The target is a BTB domain-containing protein from Sordariomycetidae.

Target sequence: MTSATLTLKEESAQSIVNIAPDGDVVFVVGPTKKRLRVYSLFIKTASPVLNAMLHPSFEEGQRLAKTGSVEIALPEDNAEAIEIIFNVIHGRNDKVQAKLSPNELLQVAIANDKYDFFVPLAFAIRIWLSRQGVSDPEELWALAMAACLFSEQEAFTAATSALVFNHEASYISLAKKHEAVMDPIMLLRTAGI

Starting minibinder sequence: MQKLVTEFHAKLIEKIIKKMVDFLREQRKNGGKGVEEKSKEFFKELEKDEEESNKELYEKIKQ

Backbone model:
């Protein structure tokens, strides 16, 4: 255990990533419980799903309305993907890489599909997909899944065509290598061990 | 001949990926209940789909 490191600086919970320094919401994401501070207005505008979650008819929205701030756990989500999305919707383009690996992009696609950030991410998605230059079958599979989740037909067709050209074994064996992304709580199960 | 084979494989890959995405969305709705058993059945069915697709392709080539 690395408790000694935490003890040295722990008097403040200072692993908060301040995407919005004056933000009124802190999301605690994934098994690492990465803390992301954001503006609720930006989140609610960007995501119909999170807008509903933050509505005063739910506990989180009530706490936000009453106290002016709230902390929300997203234990099943990929912290890195959520952080990328949150940086985009807060205009922190200085924090957003134009080139993402296929597996990183797949995680972004999964989070986007879950929370419906399609409108504010539309241009970022096109840029991320345009920067791919992979031929590895495992990465092409991740890219095809991401394109499917994003509903990006041209990227999807390109990735599946590249797989036909570059794959020498069963497609099922490739699919199985991505089994973990099909389980919404796999990250929690793996970390709990 | 090559165009036929390429189109068959591309369609099979698209089908598999769409089924994986559908499975992901369904598990999201049910919180992952029974996912290990459902995943095993899912991949067994994909193996059957692949076998059937390959049989169909073989029969078309054989003509």

All structures and outcomes here come from computational predictions of the binding interface, and none is measured.

## Candidate 1: Leu24Trp/Arg28Tyr

In the binder's first helix, Leu24 rests against target Ile110 and Met182, while Arg28 forms a salt bridge with Asp113 and touches Lys114. (Throughout, residues numbered above 63 are the target's.)

Predicted affinity falls sharply against the starting design, which remains the incumbent, or best design so far. Trp24 keeps leucine's partners, and Tyr28 trades the salt bridge for hydrogen bonds to Asp113. The binder moves, pulling its Met20 and Phe23 off Met182. The indole's bulk, the lost charge or both may be responsible.

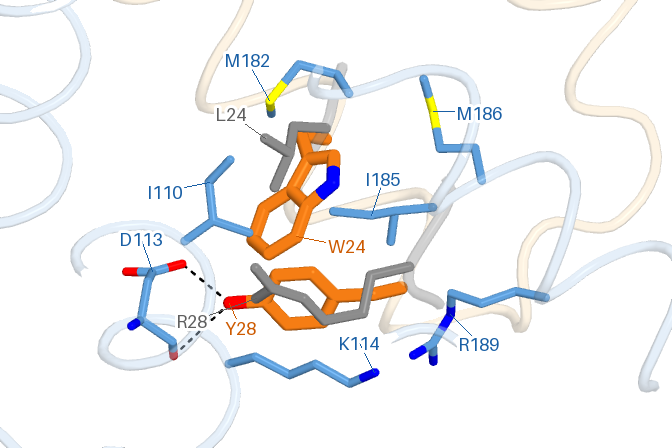
Leu24Trp/Arg28Tyr, with old side chains gray, new ones orange, and target residues including Ile110, Asp113, Lys114 and Met182 blue. Here and below, any dashes link polar atoms that lie close in one sampled model; the text counts only contacts that most of the models share.

## Candidate 2: Ile17Pro/Phe43Glu

Ile17, in the first helix, sits among target Trp141, Ala144, Met145 and Phe156. Phe43, in the second, lies across Ala175, Lys176, Glu179 and Met182.

Predicted affinity falls steeply, and no reliable placement emerges for the binder. With no contacts to read, the causes are conjecture: proline disrupts helical hydrogen bonding, and glutamate would bring a like charge near Glu179.

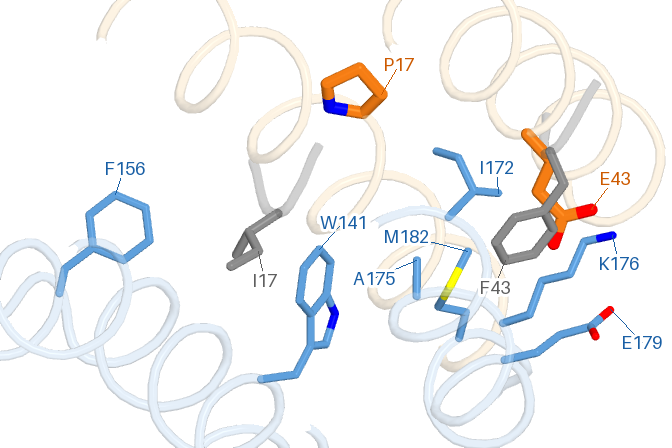
Ile17Pro/Phe43Glu superimposed on the incumbent's pose, near target Trp141, Phe156, Lys176 and Glu179.

## Candidate 3: Ile13Asp/Gly32Leu/Glu50Asp

Ile13 nestles among target Trp141, Thr160, Leu163, Val164 and Tyr171. Gly32, in the loop between the helices, hydrogen-bonds to Arg189 through its backbone. Glu50, in the second helix, hydrogen-bonds to Ser170 and the Tyr171 backbone.

The result is a large fall in predicted affinity. The binder docks differently, with Asp13 near the like-charged Asp113, Leu32 against Ser161 and Asp50 without a lasting partner. A carboxylate probably suits Ile13's hydrophobic pocket poorly, though all three replacements could contribute.

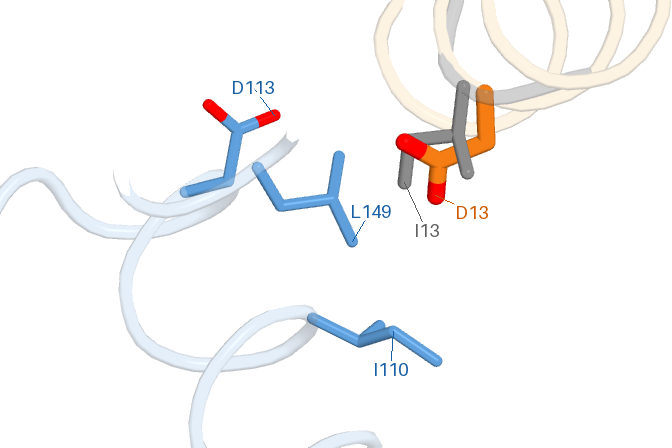
Ile13Asp near target Ile110, Asp113 and Leu149, with the incumbent overlaid on the candidate's pose.

## Candidate 4: Phe42Pro/Leu46Met/Glu47Arg

Along the second helix, Phe42 touches target Met182, Leu46 and Glu47 touch Ile172, and Glu47 also pairs with Lys176.

Predicted affinity falls a long way. None of the new side chains holds a consistent contact, and the binder slips. Proline likely distorts the helix, while arginine turns an attraction to Lys176 into a potential repulsion.

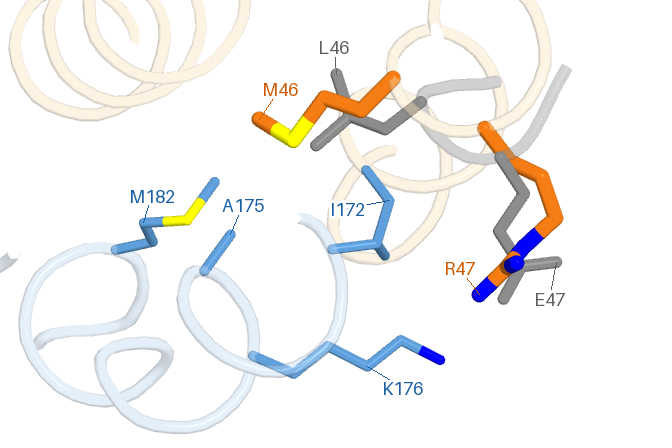
Leu46Met/Glu47Arg beside target Ile172, Ala175, Lys176 and Met182.

## Candidate 5: His9Leu/Met20Val

On the first helix, His9 lies against target Val164 and Tyr171. Met20 reaches in among Trp141, Met145, Ala175, His178 and Met182.

Here predicted affinity falls heavily. The binder is displaced, leaving Leu9 with only Val164 and Val20 with only Met145. Short, branched valine probably cannot fill methionine's space, and losing histidine's contact with Tyr171 may add to the cost.

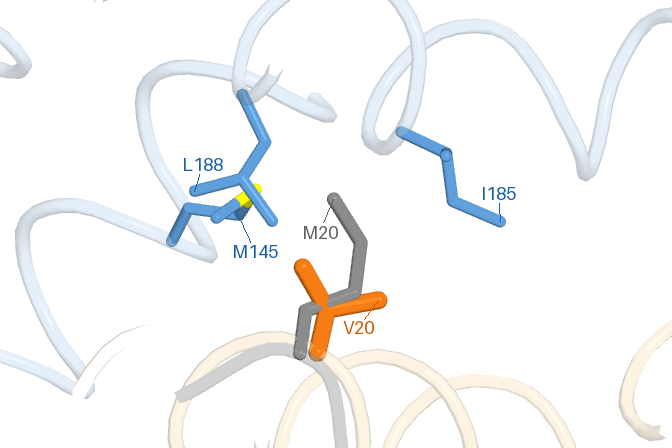
Met20Val near target Met145, Ile185 and Leu188, with the incumbent overlaid on the candidate's pose.

## Candidate 6: His9Val/Glu36Ala

His9 again starts against target Val164 and Tyr171, while Glu36, in the second helix, only grazes Arg189.

Predicted affinity falls. The binder settles into another arrangement, with Val9 against Lys114 and Met186, and Ala36 brushing Thr157. Both aliphatic replacements at position 9 lose Tyr171, suggesting that the histidine ring helps position this end, although neither is tested alone.

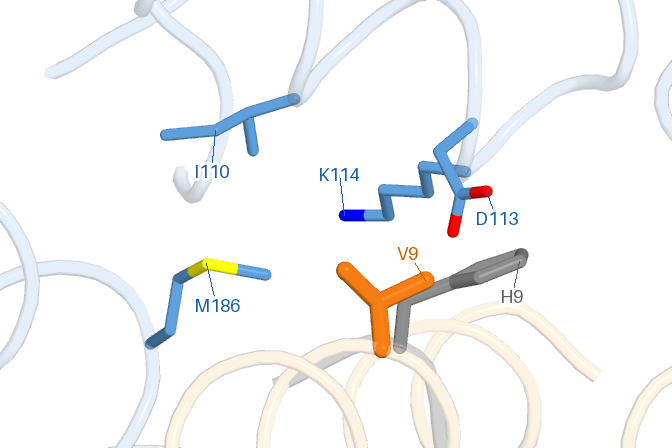
His9Val near target Ile110, Asp113, Lys114 and Met186, with the incumbent overlaid on the candidate's pose.

## Candidate 7: Ala10Leu/Leu24Met

Ala10, in the first helix, scarcely reaches target Val164. Leu24 contacts Ile110 and Met182.

Predicted affinity rises, and this candidate becomes the incumbent, carrying both replacements forward. Leu10 covers Thr160 and Val164, and Met24 adds Leu149 and Val181 to leucine's partners. Flexible methionine may fit where rigid tryptophan does not, but either replacement could supply the gain. It comes despite Ile13 losing Trp141 and Glu50 losing its bond to Ser170.

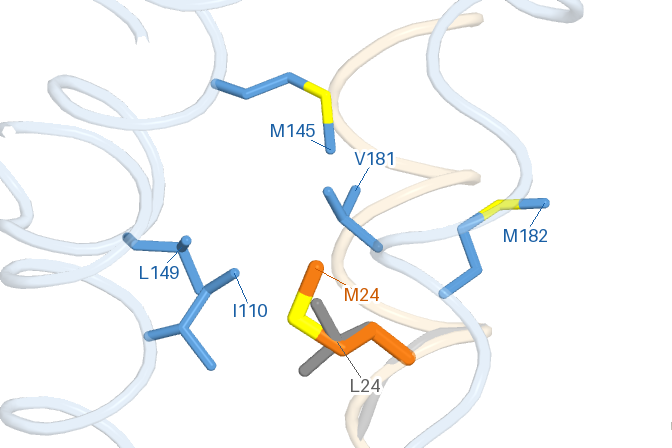
Leu24Met among target Ile110, Met145, Leu149, Val181 and Met182.

## Candidate 8: Leu12Ile/Ser39His

In the incumbent, Leu12 on the first helix skims target Tyr171, and Ser39 on the second hydrogen-bonds to Glu179.

Predicted affinity falls far below the incumbent's. Ile12 still skims Tyr171 and His39 keeps the hydrogen bond, so local contacts explain little. The binder moves, however, separating its Met20 from His178, Gln27 from Pro184 and Gly32 from Arg189. The larger histidine may wedge the partners apart.

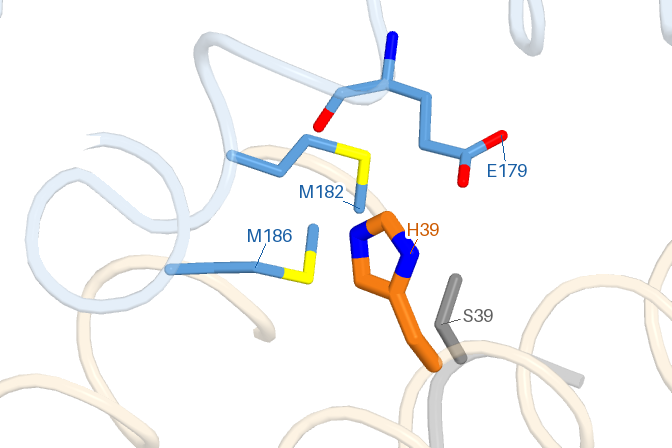
Ser39His beside target Glu179, Met182 and Met186.

## Candidate 9: Phe23Tyr/Phe42Tyr

Phe23 and Phe42, one from each helix, both lean on target Met182.

Adding the two hydroxyls brings a steep fall in predicted affinity. Neither tyrosine stays in contact with the target, and binder His9 loses a hydrogen bond to Tyr171. The space around Met182 may be too snug or too nonpolar for hydroxyls, or the binder's own helix packing may suffer.

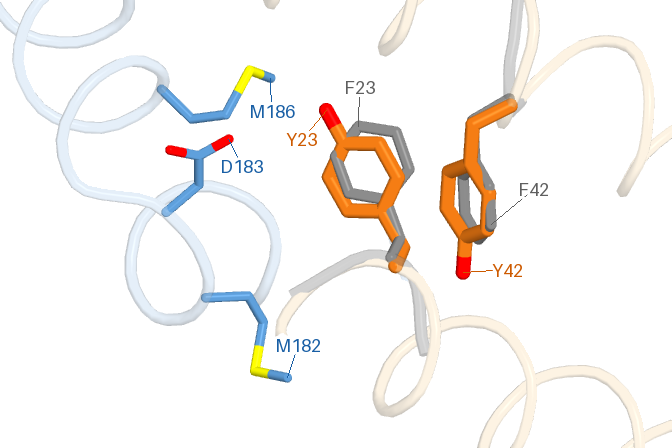
Phe23Tyr/Phe42Tyr near target Met182, Asp183 and Met186.

## Candidate 10: Leu10Gln/Ile16Ala/Ile17Arg

On the first helix, Leu10 covers target Thr160 and Val164, Ile16 touches Trp141, and Ile17 sits among Trp141, Ala144, Met145, Cys148 and Phe156.

Predicted affinity is essentially unchanged, and the incumbent stays. The binder adopts another pose, where Gln10 brushes Glu76, Ala16 brushes Met145 and Cys148, and Arg17 brushes Met145. Such faint contacts do not explain the tie, nor show that the original site tolerates these residues.

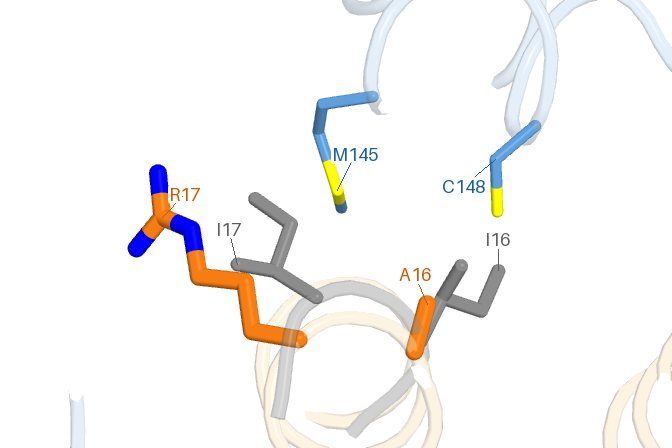
Ile16Ala/Ile17Arg near target Met145 and Cys148, with the incumbent overlaid on the candidate's pose.

## Candidate 11: Met24Gln/Val35Ala/Glu50Gly

Met24 occupies the patch formed by target Ile110, Leu149, Val181 and Met182. On the second helix, Val35 touches Asp183 and Glu50 touches Ile172.

With these replacements, predicted affinity falls. The binder docks another way: Gln24 meets Trp141 and hydrogen-bonds to the Thr160 backbone, Ala35 grazes Thr157 and Ser161, and Gly50 has no regular partner. A polar amide plausibly suits methionine's greasy patch poorly, and glycine may loosen the helix.

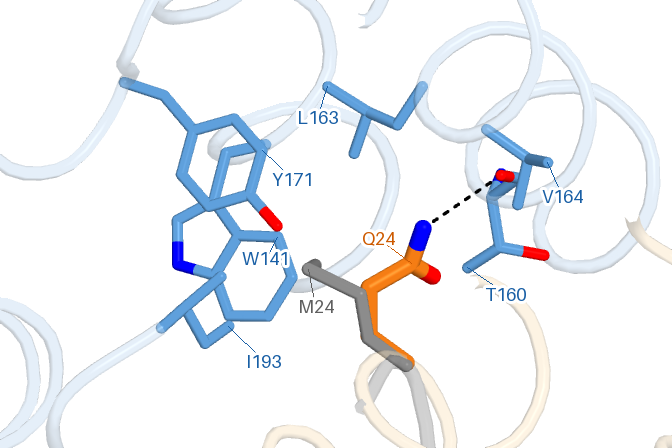
Met24Gln near target Trp141, Thr160 and Tyr171, with the incumbent overlaid on the candidate's pose.

## Candidate 12: Leu10Glu/Glu50Arg

Leu10 lies on target Thr160 and Val164, and Glu50 on Ile172.

Predicted affinity holds about level, so the incumbent is retained. In a new docking arrangement, Arg50 forms a salt bridge with Asp113, touches Phe118, and hydrogen-bonds to Ser151 and the Leu149 backbone. Glu10 sits near the like-charged Glu76 and Asp183. These effects may offset each other, but they say little about the original pose.

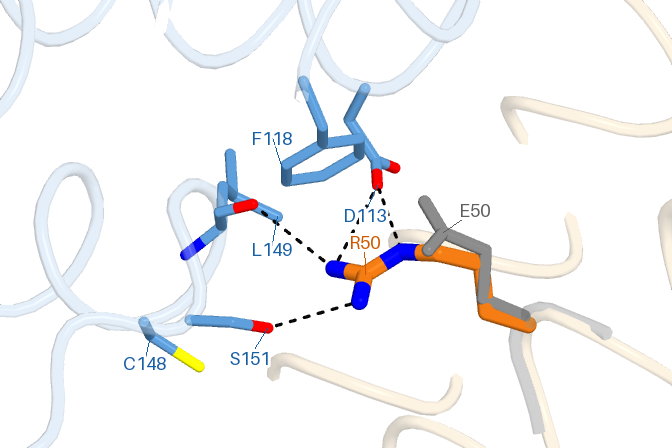
Glu50Arg near target Asp113, Phe118, Leu149 and Ser151, with the incumbent overlaid on the candidate's pose.

## Candidate 13: Ile13Met/Val35Asp

Ile13 contacts target Thr160, Leu163, Val164 and Tyr171, and Val35 rests on Asp183.

Predicted affinity falls, even though Met13 keeps isoleucine's partners and adds Trp141. Asp35 hardly meets Asp183, and binder Gln27 leaves Pro184. Repulsion between the aspartates is a plausible cause, though a cost from methionine cannot be excluded.

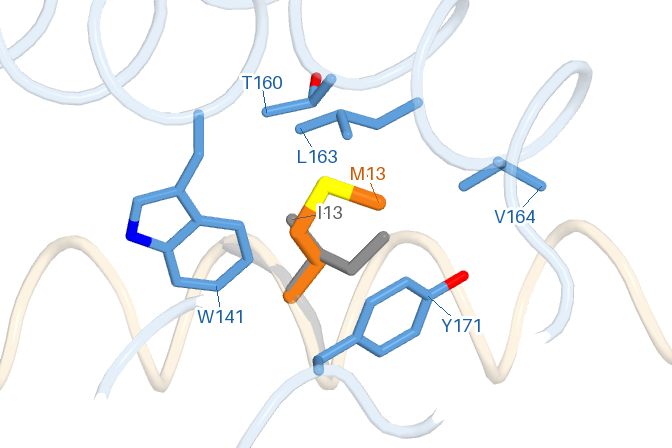
Ile13Met among target Trp141, Thr160, Leu163, Val164 and Tyr171.

## Candidate 14: Phe23Gly/Ser39Thr

Phe23 leans on target Met182, and Ser39 hydrogen-bonds to Glu179.

This pairing makes predicted affinity fall. Gly23 is nearly out of reach of Met182, Thr39 loses the hydrogen bond, and binder Met20 and Met24 also leave Met182. Removing the ring probably loosens this hydrophobic cluster. Threonine, like histidine, may be too bulky for serine's place.

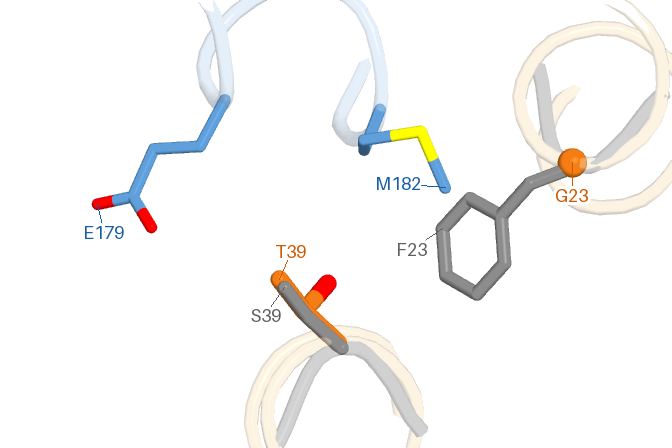
Phe23Gly/Ser39Thr beside target Glu179 and Met182.

## Candidate 15: Ile16Met/Lys18Arg/Val35Phe

On the first helix, Ile16 touches target Trp141 and Lys18 lies along Phe156. On the second, Val35 meets Asp183.

Predicted affinity rises, and all three replacements pass into the new incumbent. Met16 spans Trp141, Tyr171 and Ile172, Arg18 stays on Phe156, and Phe35 spreads over Glu179, Met182 and Asp183. Binder Glu50 regains its hydrogen bonds to Ser170 and the Tyr171 backbone. Broader nonpolar coverage likely helps, though no replacement can be credited alone.

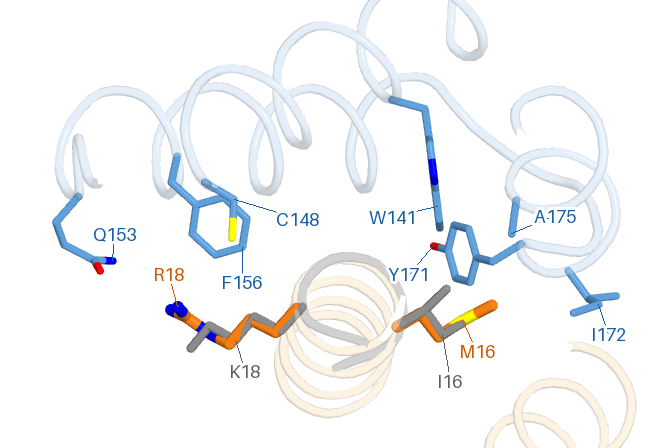
Ile16Met/Lys18Arg near target Trp141, Phe156, Tyr171 and Ile172.

## What the target wants

The best design overall carries Ala10Leu/Ile16Met/Lys18Arg/Leu24Met/Val35Phe. Its predicted affinity is far above the starting design's, and its interface is modelled with confidence.

Final sequence: MQKLVTEFHLKLIEKMIRKMVDFMREQRKNGGKGFEEKSKEFFKELEKDEEESNKELYEKIKQ

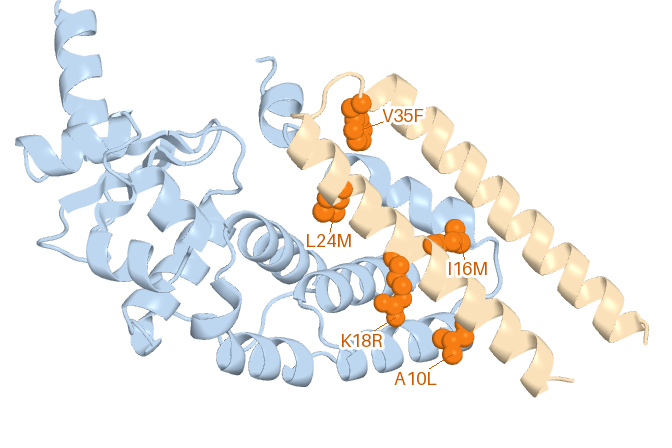
The final complex, with the target pale blue, the binder pale orange and side chains that differ from the start as orange spheres.

The predictions favor a hydrophobic face on the binder's first helix. Leu10 and Ile13 cover the target around Thr160 and Val164, Ile17 sits between Trp141 and Phe156, and long, flexible methionines at 16, 20 and 24 follow the surface from Tyr171 past Trp141 to Met182. Phenylalanines at binder positions 23, 35, 42 and 43 gather around target Met182.

At the edges, they favor keeping the binder's polar pairings: His9 with Tyr171, Arg25 and Arg28 with Asp113, the Gly32 backbone with Arg189, a small Ser39 with Glu179, Glu47 with Lys176, and Glu50 with Ser170.

They disfavor helical prolines, acids at binder positions 13, 35 and 43, shortened side chains at 20 and 23, tyrosines at 23 and 42, and a bulky or polar residue at 24. Because every candidate combines replacements, each of these preferences is an inference, and it applies to this pose.